Fitting a minibinder to an Aha1-like protein from Wenxinia marina

How can a binder cover an aromatic ring on a surface loop while also satisfying the polar and charged groups nearby? That is the problem posed by this site on the Activator of Hsp90 ATPase homologue 1/2-like C-terminal domain-containing protein from Wenxinia marina. All structures and binding effects here are computed, and only experiments could confirm them.

Target sequence: MITGTGGAGGHSENEISIAASPQKVFEALTTPDLALRWLPPPPMTCEMHAFDARPGGAIHYVLTMPPERADEAKTPAGDVCRGRFVEVEPPSRLVEVFTFDGDDPGLRGEMEVEITLEETTFGTRLRAVCRNIPPAIDPVANRHGWDHSLHQLRELVEG

Starting 82-residue binder: DDDDDMSAEERDALFKRLAEFFLSFIKKKGKKRPTKADIREFLQELASSGIKLDRPMAKRLLRALKLYNRRVEKEEEEERRR

Folding the sequences together gives this model.
Amino acid sequence: MITGTGGAGGHSENEISIAASPQKVFEALTTPDLALRWLPPPPMTCEMHAFDARPGGAIHYVLTMPPERADEAKTPAGDVCRGRFVEVEPPSRLVEVFTFDGDDPGLRGEMEVEITLEETTFGTRLRAVCRNIPPAIDPVANRHGWDHSLHQLRELVEG
Amino acid sequence: DDDDDMSAEERDALFKRLAEFFLSFIKKKGKKRPTKADIREFLQELASSGIKLDRPMAKRLLRALKLYNRRVEKEEEEERRR
């Protein structure tokens, strides 16, 4: 599989410990009705249009700020996230790629997200590695967004 | 009464340390699977060490201990499968 050779893009890593089996965590990562509940960083909401967890399956959702905070949104119509699943290896590994809408040339390219799950004494260690982050996206901000989403994932799965 | 909420990062770090404390505790007991009394003793040792678990963290710990016991029980069943 050929990934983009413009690997000079940004990079971020996240890790979280979850008190649940890798199988249960993987289900939450790959089920659209569950994913819409953990993907949006607070206070955003998620409109799920496609989330087909199989190689080549489509990813399409929109993250929006609530009306009372609309002036804080980077895009008034919401943040459109499009992509596809590349590898789906239950219960331990998931690879997705994302593209971002906009006229900004700095949003061009495909961001790769690799998620791995390792069984631990107290459950699962999840690692999320983003590669080829578009230049217009600050890797620190990207890592913070993923951190919020992953904490929501943990609460969903453990609750 | 205590208003010092831990950050998400501090909670994650504590959860990892609890796993280390538990492994040390169970190793001292000379067994792989704690009894209910062992778990009560472990919780008492945490409290006397000054480690305070709020309700969410205590719930996470109990869930984690249940997962651990289930895994060890499955391993014991596999050893007896002969």
């Amino acid at each position: 599989m050929i990934t983009g050779t413009g690997g000079a893009g940004g990079h971020s890593e996240n890790e979280i410990s979850i008190a649940a089996s890798p199988q249960k965590v993987f289900e939450a990562l790959t089920t659209p009705d569950l994913a819409l509940r953990w993907l949006p960083p607070p206070p955003m909401t998620c409109e799920m249009h496609a989330f087909d967890a199989r190689p080549g399956g489509a990813i399409h959702y929109v993250l929006t700020m609530p009306p009372e905070r609309a002036d804080e949104a980077k895009t008034p119509a919401g943040d459109v996230c499009r992509g596809r699943f590349v590898e789906v290896e239950p219960p331990s590994r998931l690879v997705e790629v994302f593209t971002f809408d906009g006229d900004d040339p700095g949003l061009r390219g495909e961001m790769e997200v690799e998620i791995t799950l390792e069984e631990t004494t107290f459950g699962t260690r999840l690692r999320a590695v983003c590669r080829n982050i578009p230049p217009a996206i600050d890797p620190v901000a990207n890592r913070h967004g993923w951190d919020h989403s992953l904490h929501q994932l943990r609460e969903l799965v453990e609750g | 009464d205590d208003d010092d909420d831990m950050s998400a990062e501090e909670r994650d770090a504590l959860f990892k340390r609890l796993a280390e404390f538990f492994l040390s505790f169970i190793k001292k007991k000379g067994k792989k699977r704690p009894t209910k009394a062992d778990i009560r003793e472990f919780l008492q040792e945490l409290a006397s060490s000054g480690i305070k678990l709020d309700r969410p963290m205590a719930k996470r710990l109990l869930r984690a201990l249940k997962l651990y016991n289930r895994r060890v029980e499955k391993e014991e069943e596999e050893e007896r499968r002969r």

The binder's first and third helices surround target F122 and reach across to a target helix bearing H151, R154 and E158. Each mutant is built on the best design so far and compared with it, and its mutations carry forward only if the prediction improves.

The binder mutant E9→A with P56→E is likely to bind more avidly than the starting design. Alanine removes a negative charge near target D147. Where proline made no steady contact, E56 forms a salt bridge with target R154, though it lies near target E155 and binder D12 loses its own bridge to R154. Either mutation could explain the gain, and both are kept.

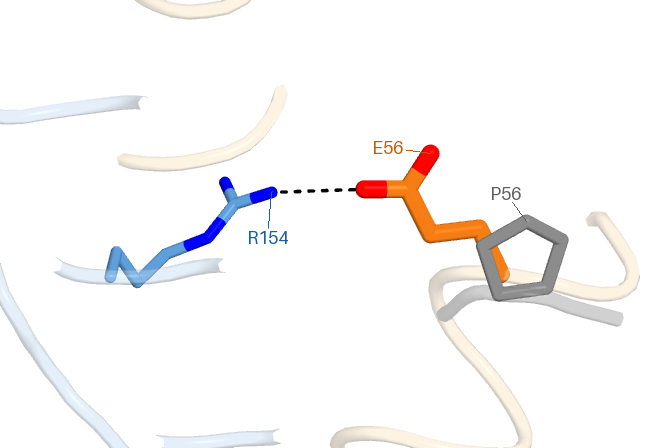
Binder P56→E beside target R154, with the old side chain gray, the new one orange and the target blue. In every panel, a dashed line is a polar contact in that particular model; only those that persist from model to model count as bonds in the text.

For A19→H with R71→Y, the predicted outcome is a large gain. Binder H19 still rests against target F122 and adds a hydrogen bond to target T121. Y71 gives up arginine's salt bridge to target E119 and its hydrogen bonds to the target backbone, but lies along target E119, T120 and T121. The rings may fit this loop more closely, though neither can be credited alone. Both carry forward.

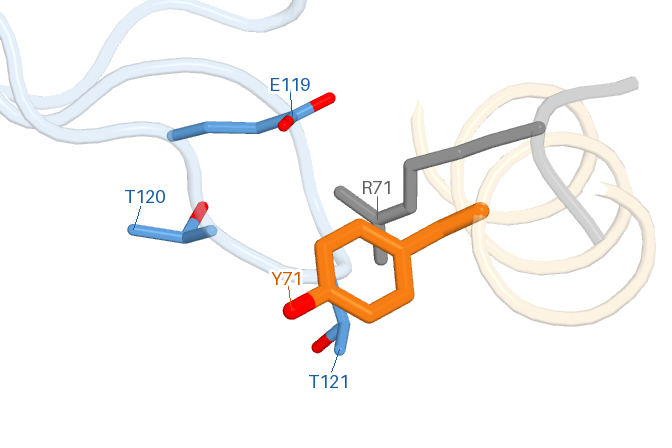
Binder R71→Y beside target E119, T120 and T121.

H19→S with L23→H likely makes a far poorer binder than the best design so far. Serine still touches target F122 but loses the hydrogen bond to target T121, perhaps because it is too short. Position 23 only grazes T121 before and after, while binder D12 loses its packing against target H151.

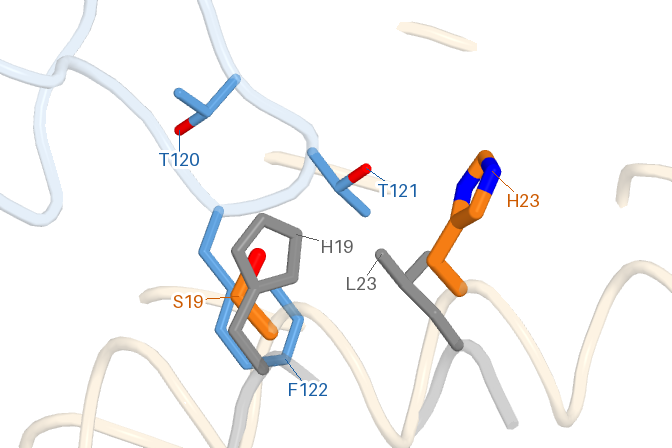
Binder H19→S and L23→H beside target T120, T121 and F122.

With A64→R and L67→Y in place, binding is expected to be much worse. A64 sat against target F122, and L67 against target A19, A20 and F122. The mutant cannot be placed reliably on the target, so crowding by the larger side chains is only an inference.

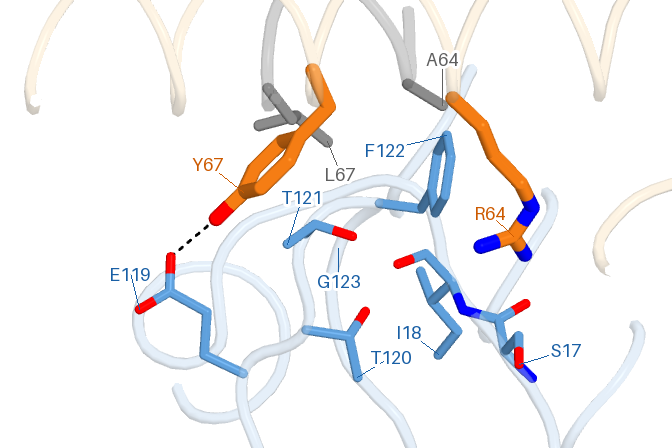
Binder A64→R and L67→Y near target S17, I18 and E119 through G123.

The D12→M and F22→E mutant is likely to bind far less avidly. D12 touched target I16 and hydrogen-bonded to target H151, while F22 lay against target F122. No dependable bound structure emerges. Losing a polar contact and putting a charge beside an aromatic ring could each be costly.

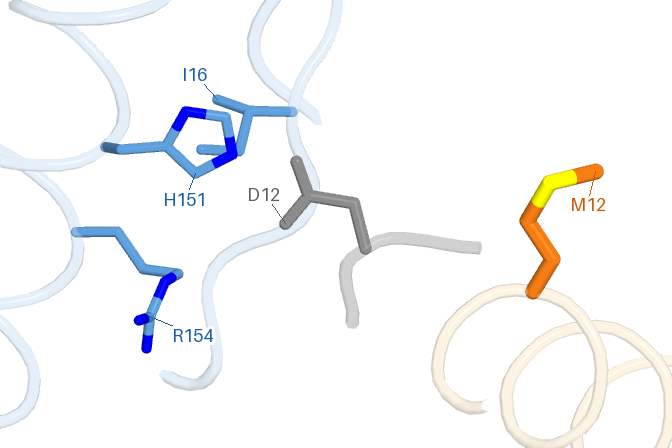
Binder D12→M, overlaid on the earlier pose, near target I16, H151 and R154.

The computed outcome for L61→I with L67→I is a loss. I61 scarcely reaches target F122, which leucine packed against, while I67 retains its contacts and adds target G123. Binder D12 also trades target H151 for the backbone of target S17. Isoleucine branches closer to the backbone than leucine does, so shape may matter even when size is unchanged.

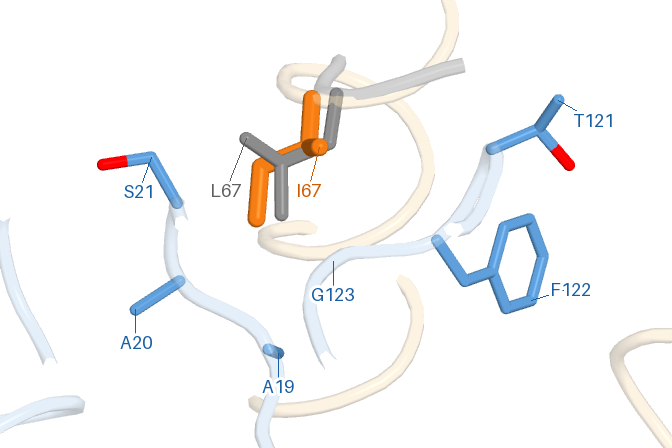
Binder L67→I beside target A19, A20, F122 and G123.

E56→I with R60→N gives what is predicted to be a much poorer binder. E56 paired with target R154, and R60 both paired with target E158 and hydrogen-bonded to the backbone of target S17. The new arrangement is uncertain, but neither neutral replacement can form a salt bridge.

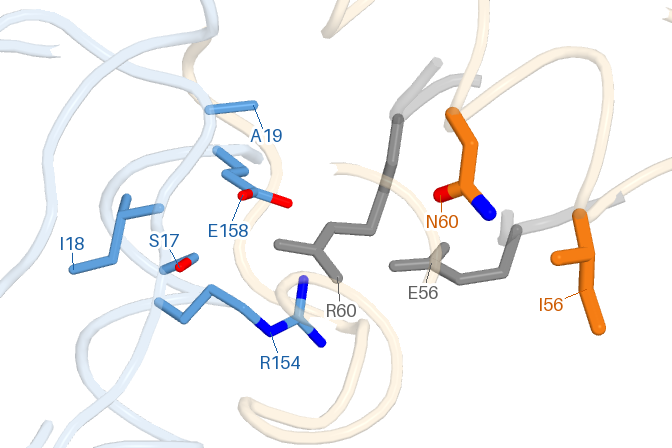
Binder E56→I and R60→N, overlaid on the earlier pose, near target S17, R154 and E158.

Carrying H19→Q and R63→A, the design is modelled to bind much worse. Glutamine stays against target F122 but lacks histidine's hydrogen bond to target T121. Alanine gives up arginine's packing and backbone hydrogen bond at target E158, and only brushes target A19. Binder D12 also shifts from target H151 to R154, so several changes may contribute.

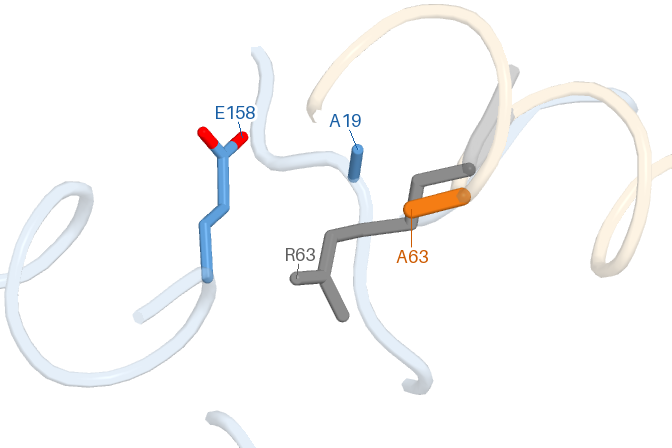
Binder R63→A beside target A19 and E158.

The R60→W and A64→M mutant is expected to bind far less avidly. Its position on the target is unresolved. Tryptophan cannot reproduce the salt bridge to target E158, and methionine may overfill the space alanine occupied beside target F122.

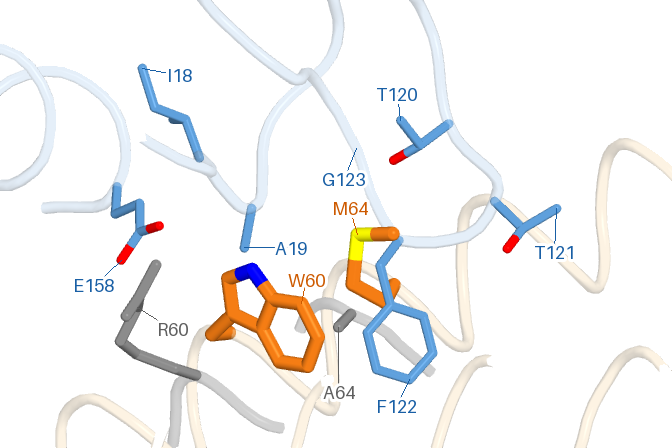
Binder R60→W and A64→M, overlaid on the earlier pose, near target A19, F122 and E158.

For L18→I with A64→I, the modelled result is a large loss. Position 18 loses its glancing contact with target F122, while I64 still packs there. Binder F15 comes off target S17, and binder D12 stops packing against target H151. Extra bulk at 64 may disturb how the helices sit, which would also fit the arginine and methionine results.

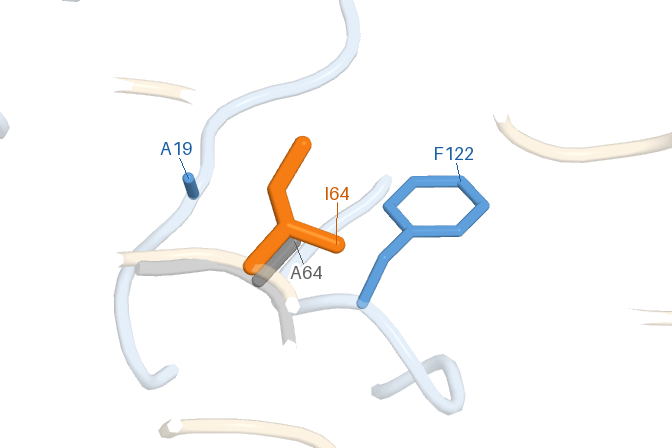
Binder A64→I beside target A19 and F122.

D12→N with L18→A likely yields a far poorer binder. Asparagine resembles the aspartate that contacted target I16 and H151, and L18 only skimmed target F122. With no trustworthy model of the new complex, the contacts do not explain so large a drop.

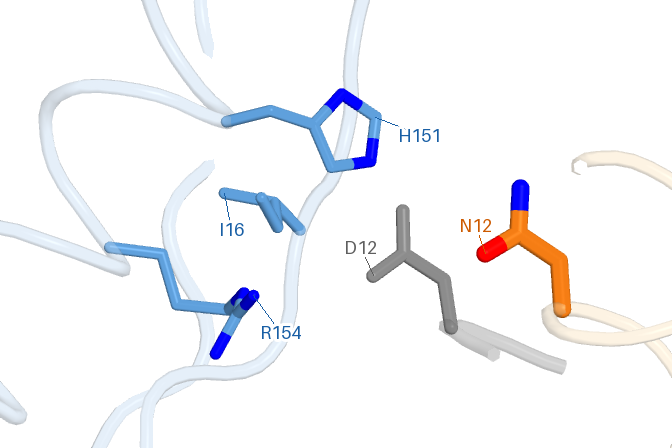
Binder D12→N, overlaid on the earlier pose, near target I16, H151 and R154.

With D12→F and R60→G, predicted binding is much worse. No clear binding mode is found. Phenylalanine cannot supply aspartate's hydrogen bond to target H151, and glycine removes the side chain that linked target S17 and E158, possibly loosening the binder's helix too.

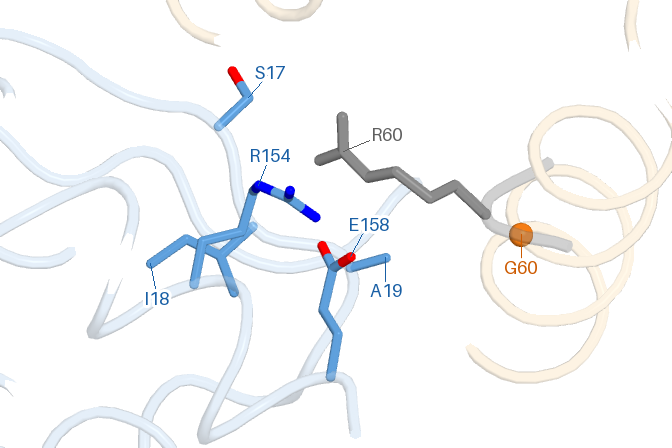
Binder R60→G, overlaid on the earlier pose, near target S17, R154 and E158.

The F15→W and F22→D mutant is likely to bind much less avidly. Both phenylalanines lay against target F122, with F15 also covering target S17 and A19. The new contacts are uncertain, but tryptophan may be too bulky, and aspartate, like glutamate earlier, brings charge to a nonpolar contact.

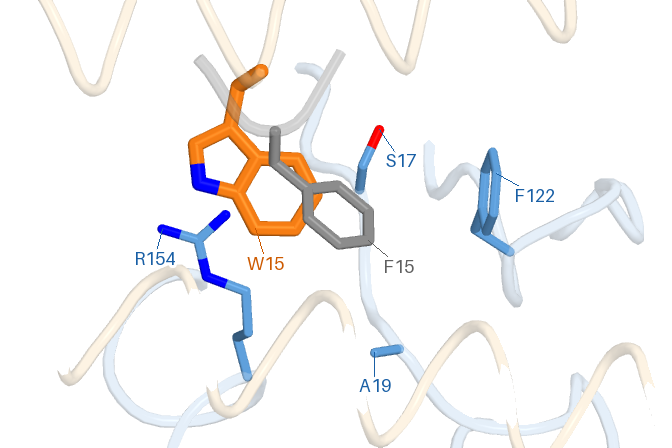
Binder F15→W near target S17, A19, F122 and R154.

The predicted outcome for A8→E with H19→Q is a large loss. E8 keeps alanine's packing against target H151 and adds both a hydrogen bond to it and a salt bridge to target R154. However, binder D12 leaves H151 for R154, and Q19 again misses the bond to target T121. New contacts apparently need not repay those lost.

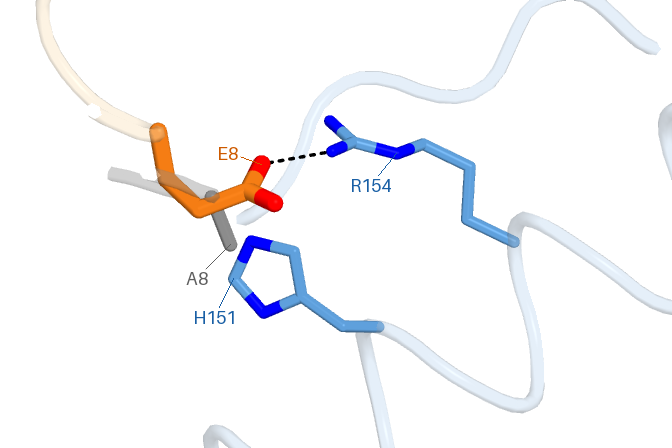
Binder A8→E beside target H151 and R154.

F15→N with K74→F likely makes a much poorer binder. The complex cannot be modelled with confidence. Asparagine offers less nonpolar surface to target S17, A19 and F122, and phenylalanine cannot keep lysine's salt bridge to target E119, so either could be responsible.

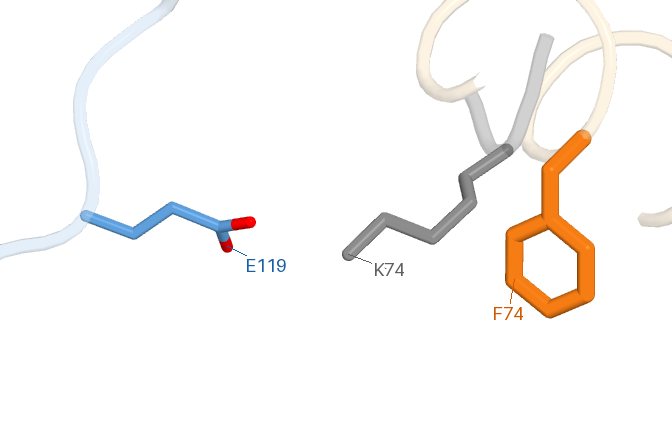
Binder K74→F, overlaid on the earlier pose, near target E119.

The best design overall carries E9→A, A19→H, P56→E and R71→Y. It has a confidently modelled interface and is predicted to bind far better than the starting design.

Final sequence: DDDDDMSAAERDALFKRLHEFFLSFIKKKGKKRPTKADIREFLQELASSGIKLDREMAKRLLRALKLYNRYVEKEEEEERRR

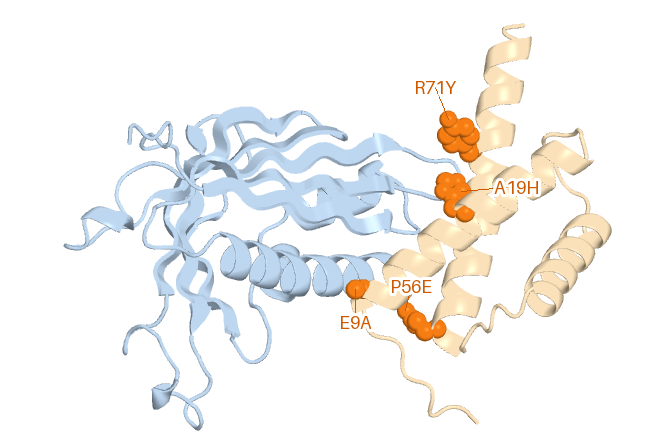
The final complex, with the target pale blue, the binder pale orange and the side chains changed from the start as orange spheres.

The predictions favor a close-fitting, nonpolar cradle for target F122, built from binder F15, F22, L61, L65, L67 and Y68 with a small alanine at 64. At its edge, they favor histidine at binder position 19, hydrogen-bonded to target T121, together with tyrosine at 71. Around this core, they favor matched polar partners: binder D12 with target H151, E56 with target R154, R60 and R63 with target E158, and K74 with target E119. Binder position 9, near target D147, may be best left uncharged.

The predictions argue against bulk at binder position 64, acids at 22, reshaped side chains at 15, 61 and 67, and replacements that drop the polar links at 12, 19 or 60. Because every mutant changes two residues, these preferences are inferred from pairs and their contacts.